The starting design was a 120-residue nanobody set against a bacterial MaoC/PaaZ C-terminal domain-containing protein, at a site formed by a helix end, neighboring strands and loops, and the N-terminus. Every structure and binding outcome here was predicted from a modeled interface, not measured.

Target sequence: MAELTVGPISRETLQEFASASGDPNPIHVDPAAARAAGMDDVIVHGMFSMAQLGRLLTKSFSQEAIRSFRVSFVAPVPVGAALTCRGRVVDDTKVVLTAALPDGTTVARGEALIDTQEGTRRNRVREG

Starting binder sequence: QVQLQESGGGLVQAGGSLRLSCAASGSTLRLYEVGWYRQAPGKEREQVAGINPNGYAKYADSVKGRFTISRDNDTVYLQMNSLKPEDTAVYYCAASRDFFGRGEHEYDYWGQGTQVTVSS

Computed backbone of the complex, before any changes:
Amino acid sequence: MAELTVGPISRETLQEFASASGDPNPIHVDPAAARAAGMDDVIVHGMFSMAQLGRLLTKSFSQEAIRSFRVSFVAPVPVGAALTCRGRVVDDTKVVLTAALPDGTTVARGEALIDTQEGTRRNRVREG
Amino acid sequence: QVQLQESGGGLVQAGGSLRLSCAASGSTLRLYEVGWYRQAPGKEREQVAGINPNGYAKYADSVKGRFTISRDNDTVYLQMNSLKPEDTAVYYCAASRDFFGRGEHEYDYWGQGTQVTVSS
Repeated sequence: MAELTVGPISRETLQEFASASGDPNPIHVDPAAARAAGMDDVIVHGMFSMAQLGRLLTKSFSQEAIRSFRVSFVAPVPVGAALTCRGRVVDDTKVVLTAALPDGTTVARGEALIDTQEGTRRNRVREG
Repeated sequence: QVQLQESGGGLVQAGGSLRLSCAASGSTLRLYEVGWYRQAPGKEREQVAGINPNGYAKYADSVKGRFTISRDNDTVYLQMNSLKPEDTAVYYCAASRDFFGRGEHEYDYWGQGTQVTVSS
């Protein structure tokens, strides 16, 4: 099984994501606005990073098995960056996820609760 | 900590079949990527099959078409058909906590192994 790698994340990708997500915040698309807010350049949307961790989960588990999913954003993701997404089982019901820059800096942490048995078995029973 | 136990090994004539099982004590394998490895005397250990929690399977070229990995909630199976003397080895079940992210380098938990002997 391979890592989920995304990017490099282009300015075009940020523009498209801003339009599709409905988040017009200029710190993601306008370098002058980002600099006025104290950043070196535009940064990637937190929701973009969350979406990539969600893709990792659904590659490994069915949507029906995922009972909850939440993400903490711990560092900004600069334009042009690549992300490496990883997941790890921590107990019988819980997984943790990370997104990291190529230098190993964690930029997002995710947590999901996975249904161990009940949902899958009930979804197999159909009545006409 | 997960403890793995293999079963189903034994002596079989060439052309025969065996079904190996792997289970965890005190836990479930449901969330884990699980692989089957084998090691013959004097040879390096090799992965023969792997399966992710969603049921996606992969196989070594040497066993494709003859071996099938499968899983239910708590158990992972290796169905071995058309067995050959060169399939003789100790077979190990292994489980990984990492889903995506490490590739194929290491599994976190290993069973003690079960002997498979294929006589000609």

Numbering ran sequentially along each chain, following no antibody scheme. In the binder's CDR1, Leu31 lay against the target's Phe61, Val89, Thr93 and Ile114. In CDR2, Pro53 and Asn54 also met target Phe61. CDR3 formed backbone hydrogen bonds with target Gly87 and Val89, while its Phe99 sat between helix and strands and its Phe100 reached the target's N-terminus.

The first design changed phenylalanine 99 to leucine and histidine 105 to glutamate, and predicted affinity went up. The smaller Leu99 gave up the ring's contacts with target Leu56, Leu57, Arg88 and Leu97, but kept Ser60, Phe61, Val95 and the backbone bond to Gly87. Position 105, also in CDR3, had no lasting contact before or after. Leucine may have fitted this largely nonpolar spot more easily, though neither change was tested alone. Both were carried forward.

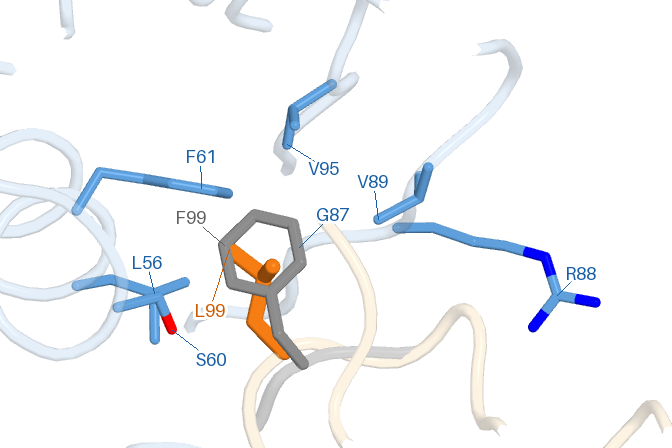
Phenylalanine 99 to leucine, with the old side chain gray, the new one orange, and target residues, including Ser60, Phe61, Gly87 and Val95, blue. Only one of the repeated predictions is pictured each time, with dashes for its possible hydrogen bonds; the text counts only contacts that most of the models share.

The next design changed arginine 97 to leucine and aspartate 98 to asparagine. Of this and the best design so far, the better predicted binder was the earlier one, by a wide margin. In CDR3, Arg97 had rested against target Arg88 despite their like charges, and Asp98 had formed a salt bridge with it. The variant could not be placed reliably. Losing the bridge may have cost more than relieving the repulsion gained.

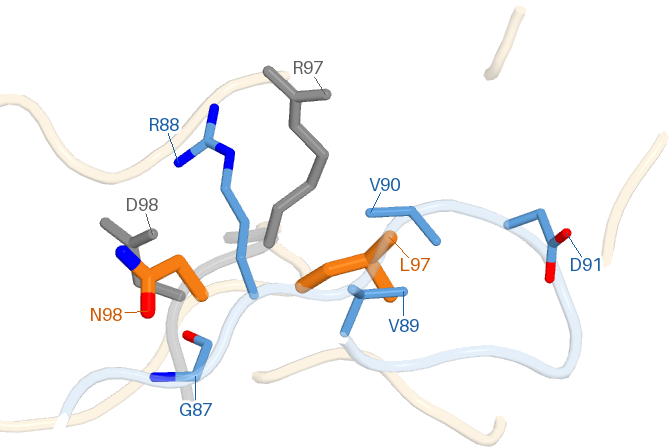
Arginine 97 to leucine and aspartate 98 to asparagine, overlaid on the earlier pose beside target Arg88 and Val89.

With leucine 99 to histidine and glutamate 106 to valine, the modeled interaction was greatly weakened. Leu99 had touched target Phe61 and Val95, and Glu106, further along CDR3, had hydrogen-bonded to the backbone of target Met1. No trustworthy pose emerged. A polar ring plausibly suited those oily neighbors poorly, although valine also lacked a side chain able to make the Met1 bond.

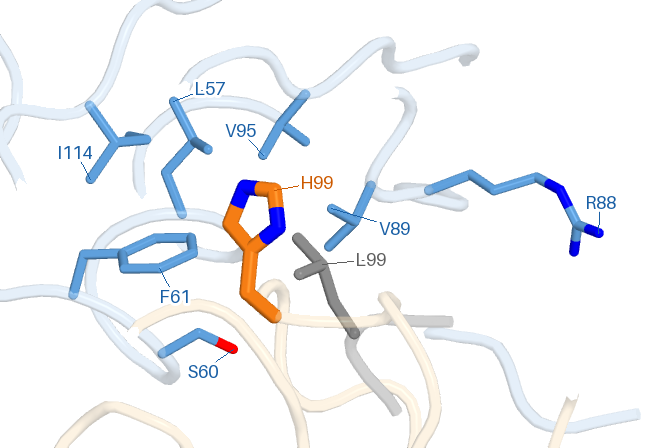
Leucine 99 to histidine, overlaid on the earlier pose among target Leu57, Phe61, Val89 and Val95.

Under leucine 99 to aspartate and glutamate 106 to proline, predicted binding was far worse. The same contacts were at stake, and the binder's position was again uncertain. Burying a carboxylate beside target Val95 would mean stripping away its water with little in return, and proline may also have distorted the loop.

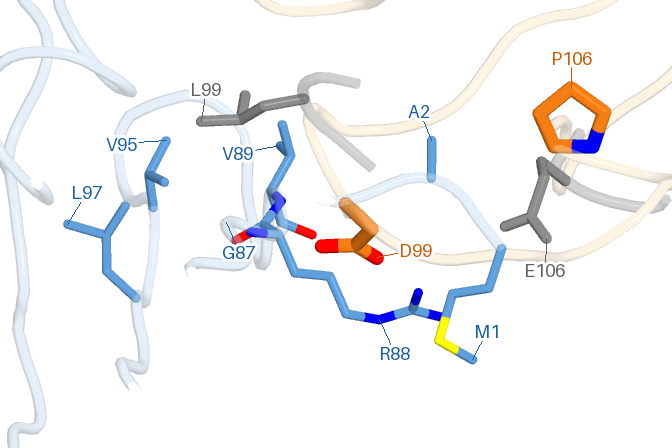
Leucine 99 to aspartate and glutamate 106 to proline, overlaid on the earlier pose near target Met1, Gly87 and Val95.

Under proline 53 to lysine and leucine 99 to threonine, computed affinity moved sharply downward. Both original residues had leaned on target Ser60 and Phe61, and the variant found no dependable placement. Bringing a charge and a hydroxyl to one aromatic patch probably disrupted its packing, but their effects could not be separated.

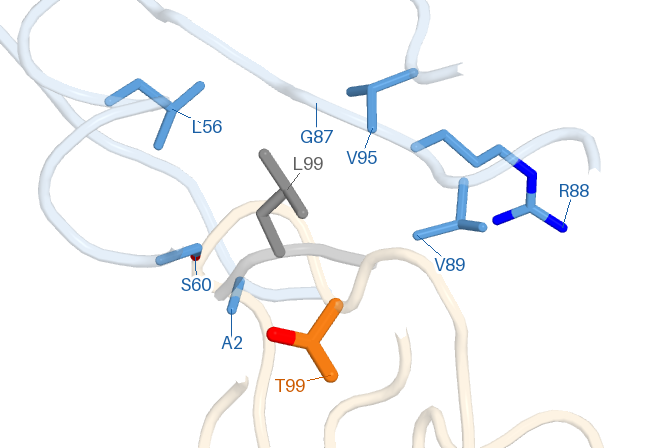
Leucine 99 to threonine, overlaid on the earlier pose near target Leu56, Ser60 and Val95.

When proline 53 to arginine was applied alone, binding was predicted to go down steeply. Here the loss belonged to one position. Proline had offered target Ser60 and Phe61 a compact nonpolar surface, and its ring would also have restrained CDR2. Long, charged arginine probably did neither job, though its own contacts could not be established.

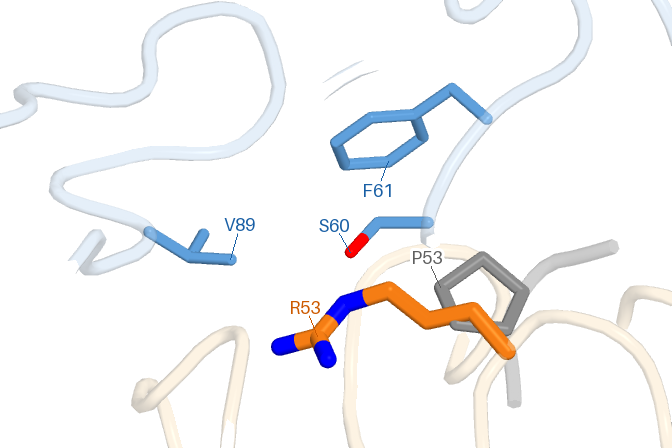
Proline 53 to arginine, with target Ser60, Phe61 and Val89.

Under threonine 28 to serine and leucine 31 to lysine, predicted affinity fell a long way. In CDR1, Thr28 had touched target Asp92, while Leu31 had nestled among Phe61, Val89, Asp92, Thr93 and Ile114. The new complex was too uncertain to read. A charge in that mostly hydrophobic hollow seemed a likelier cause than threonine's missing methyl group.

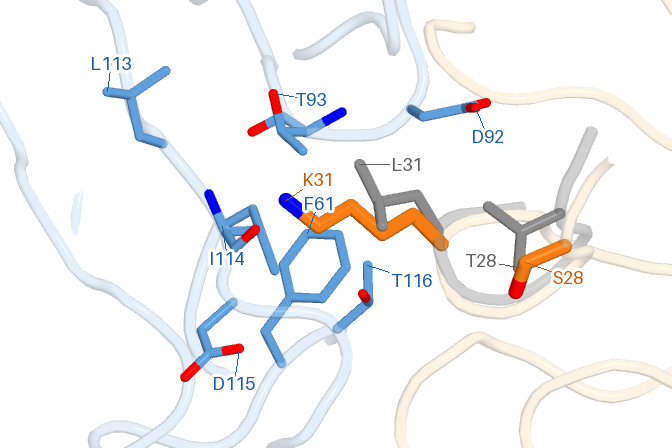
Leucine 31 to lysine and threonine 28 to serine, overlaid on the earlier pose near target Phe61, Asp92 and Ile114.

Another design changed proline 53 to asparagine and arginine 102 to tryptophan. Between it and the best design so far, the prediction favored the earlier one. Pro53 had covered target Ser60 and Phe61, and Arg102 in CDR3 had met target Ala2. No pose was secure. Polar asparagine may have been a poor substitute for the proline ring, or the bulky tryptophan may have been hard to accommodate.

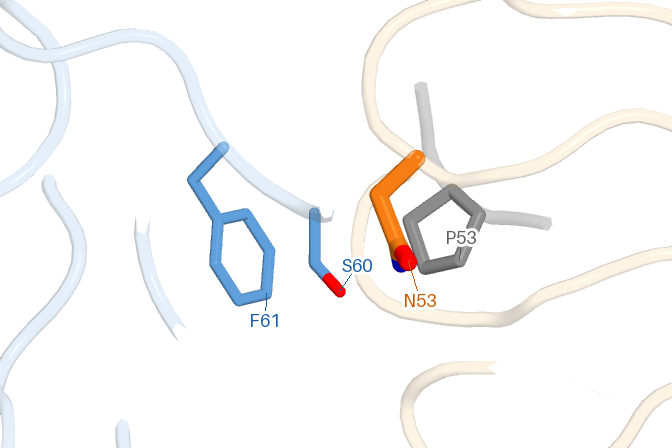
Proline 53 to asparagine, beside target Ser60 and Phe61.

With asparagine 52 to glutamine and leucine 99 to alanine, the computed interaction was much weakened. Asn52 in CDR2 had hydrogen-bonded to the backbone of target Lys59, and an extra methylene could have spoiled that geometry. Alanine probably left empty space where Leu99 had met target Phe61 and Val95. Without a reliable pose, both explanations remained inferences.

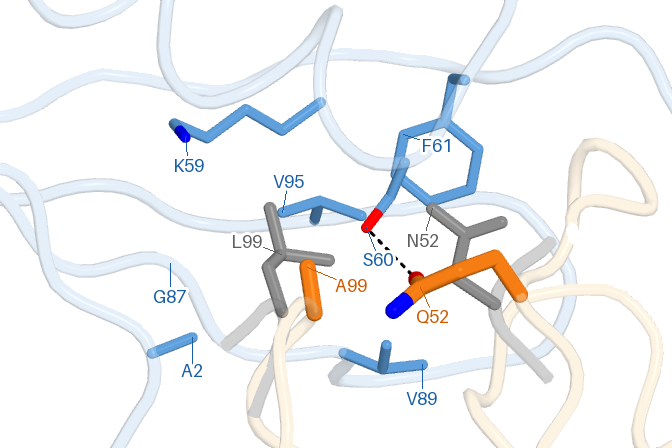
Leucine 99 to alanine and asparagine 52 to glutamine, with target Lys59, Phe61 and Val95.

Under arginine 102 to serine and glutamate 106 to aspartate, predicted binding was better. Where Arg102 had rested on target Ala2, Ser102 only grazed Met1 and Ala2. Asp106 still touched target Met1 but lacked glutamate's hydrogen bond, and elsewhere Leu99 gained contact with target Leu56. The thinner local contacts did not explain the gain, although shorter side chains may have let CDR3 settle differently. Both changes were kept.

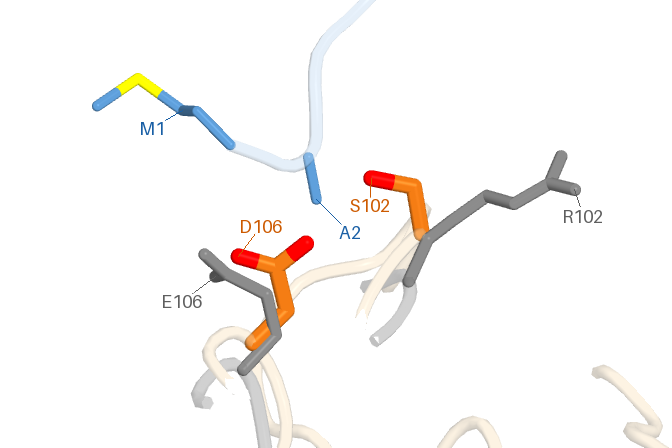
Glutamate 106 to aspartate and arginine 102 to serine, beside target Met1 and Ala2.

Under phenylalanine 100 to isoleucine and glycine 101 to proline, modeled affinity moved upward. Phe100 had contacted target Ala2, Leu56 and Lys59, whereas Ile100 kept Leu56 and reached Glu3 and Leu4. Position 101 merely brushed target Ala2 in either form, and Leu99 picked up target Leu57. The branched side chain may have fitted better between the target's N-terminus and helix, and proline may have stiffened CDR3. The pair entered the best design so far.

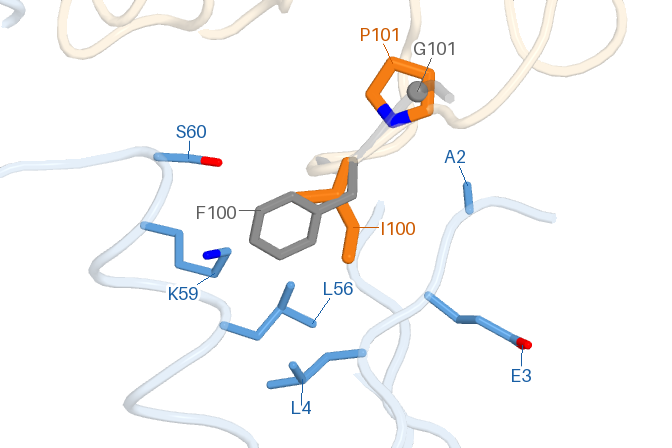
Phenylalanine 100 to isoleucine and glycine 101 to proline, with target Ala2, Glu3, Leu4 and Leu56.

When aspartate 106 to serine was applied, predicted binding stayed about flat. Asp106 had by then been touching target Ala2 and bonding to its backbone, while serine made no persistent contact. Ile100 and Ser102 gained contact with Ala2 as Asp98 lost it, and Leu99 lost target Leu57 and a backbone hydrogen bond to Ser60. These shifts may have roughly canceled, suggesting that the aspartate's bond was dispensable. The change was not kept.

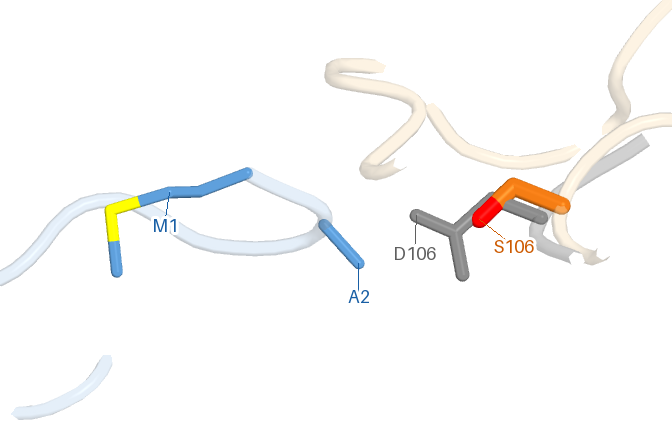
Aspartate 106 to serine, beside target Met1 and Ala2.

Under serine 27 to tyrosine and proline 53 to histidine, expected affinity dropped heavily. Ser27 in CDR1 had hydrogen-bonded to target Asp92, which tyrosine scarcely met. His53 still lay against target Ser60 and Phe61. New hydrogen bonds ran from Arg30 and Asn54 to the target backbone, but Ile100 lost target Glu3 and Leu4. The larger residues may have shifted the whole binder, with the added bonds failing to repay what was lost.

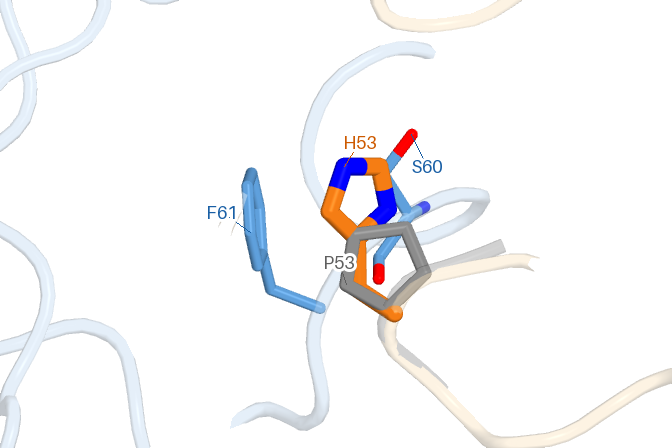
Proline 53 to histidine, beside target Ser60 and Phe61.

The following design changed serine 27 to alanine and leucine 31 to arginine. Of this and the best design so far, the stronger modeled binder was the earlier one. Ala27 lost the bond to target Asp92. Arg31 made a salt bridge with Asp92 and bonded to its backbone, keeping target Phe61 and Val89 but giving up Thr93, Ile114 and Thr116. Thr28 also lost target Asp92, and Ile100 lost Leu4. An exposed charge pair apparently could not make up for the missing packing and serine bond.

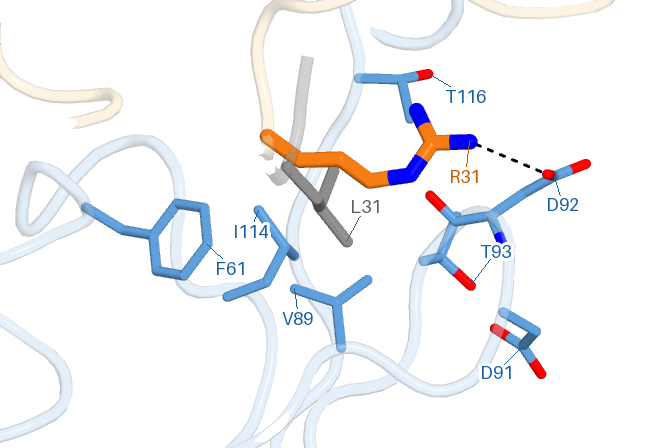
Leucine 31 to arginine, among target Phe61, Val89, Asp92 and Ile114.

With glutamate 33 to aspartate, the predicted interaction was strengthened. This CDR1 position had no stable contact with the target in either form, so the effect seemed indirect. Asp98 gained a salt bridge with target Arg86 and packing against Arg88, and Ile100 gained target Ala2, while Leu99 lost Leu56. The shorter acid may have altered how CDR3 sat, though the contacts did not show how. The change was carried forward.

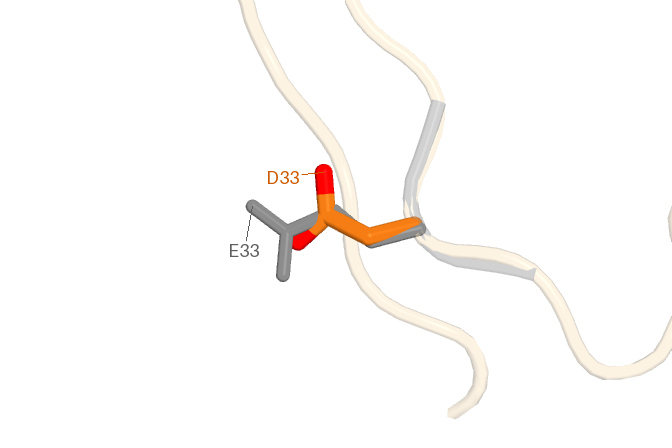
Glutamate 33 to aspartate, with no target residue near enough to be drawn.

Under arginine 30 to serine and serine 102 to threonine, computed binding was far worse. Arg30 in CDR1 had lain against target Thr116, and Ser102 had come to hydrogen-bond with the backbone of target Met1. The variant had no convincing placement. Serine may have been too short to reach Thr116, and threonine's methyl may have crowded the N-terminus, but such modest contacts did not readily explain so large a loss.

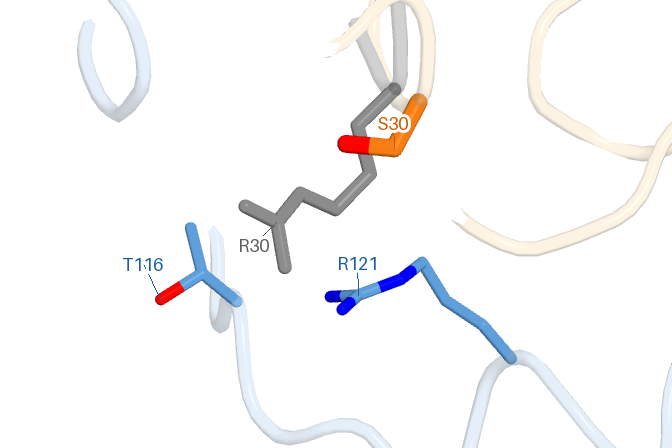
Arginine 30 to serine, overlaid on the earlier pose near target Thr116 and Arg121.

Under arginine 30 to glutamate and proline 53 to histidine, predicted affinity moved far downward. One change reversed the charge beside target Thr116, and the other put a larger, polar ring at target Ser60 and Phe61. The resulting pose was unreliable. Since every design replacing Pro53 had fared worse, the charge reversal could not be assigned the blame.

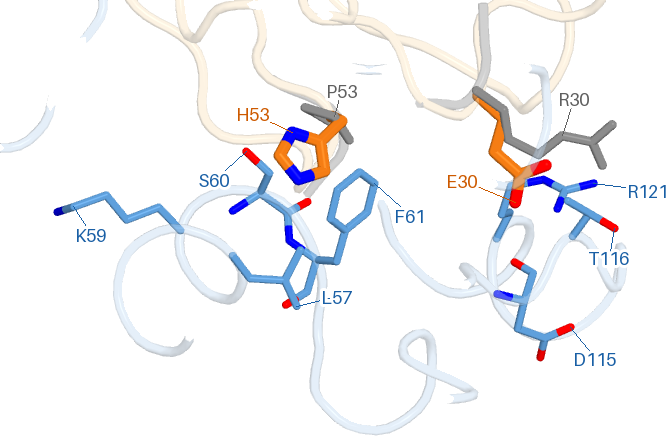
Arginine 30 to glutamate and proline 53 to histidine, overlaid on the earlier pose near target Ser60, Phe61 and Thr116.

The best design overall was the one that introduced Asp33, on top of Leu99, Ile100, Pro101, Ser102, Glu105 and Asp106. Its interface was modeled with confidence, and it was predicted to bind far better than the start.

Final binder sequence: QVQLQESGGGLVQAGGSLRLSCAASGSTLRLYDVGWYRQAPGKEREQVAGINPNGYAKYADSVKGRFTISRDNDTVYLQMNSLKPEDTAVYYCAASRDLIPSGEEDYDYWGQGTQVTVSS

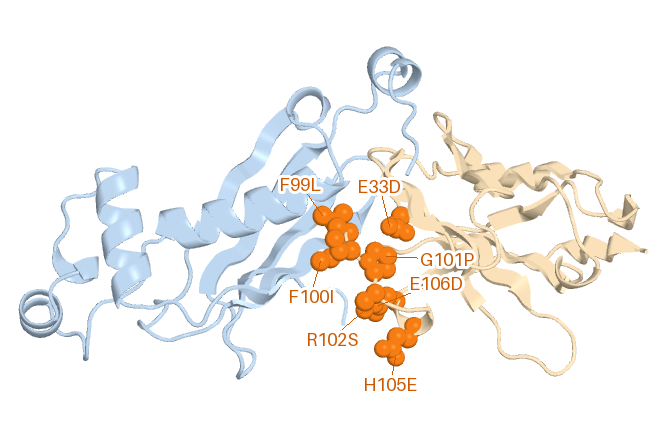
The whole final complex, with the target pale blue, the binder pale orange, and side chains that differ from the start as orange spheres.

For this target, the predictions favored compact nonpolar side chains around its Phe61: leucine at binder position 31, proline at 53 and leucine at 99. Beside them they favored Ile100, introduced together with Pro101, against target Leu4 and Leu56. Polar contacts framed this core, with binder residues 97 and 99 pairing backbones with target Val89 and Gly87, acidic Asp98 meeting target Arg86 and Arg88, and the small hydroxyl side chain of Ser27 reaching target Asp92. Short side chains did well at binder positions 33, 102 and 106, with serine serving about as well as aspartate at 106.

The predictions disfavored replacing Pro53, and went against designs with a charge at 31, a polar or very small residue at 99, or the loss of Ser27, Arg30 or the Arg97 and Asp98 pair. Of those warnings, only the one for Pro53 was backed by a change made alone. Overall, the modeled interface rewarded keeping the hydrophobic core intact and making modest adjustments in and around it.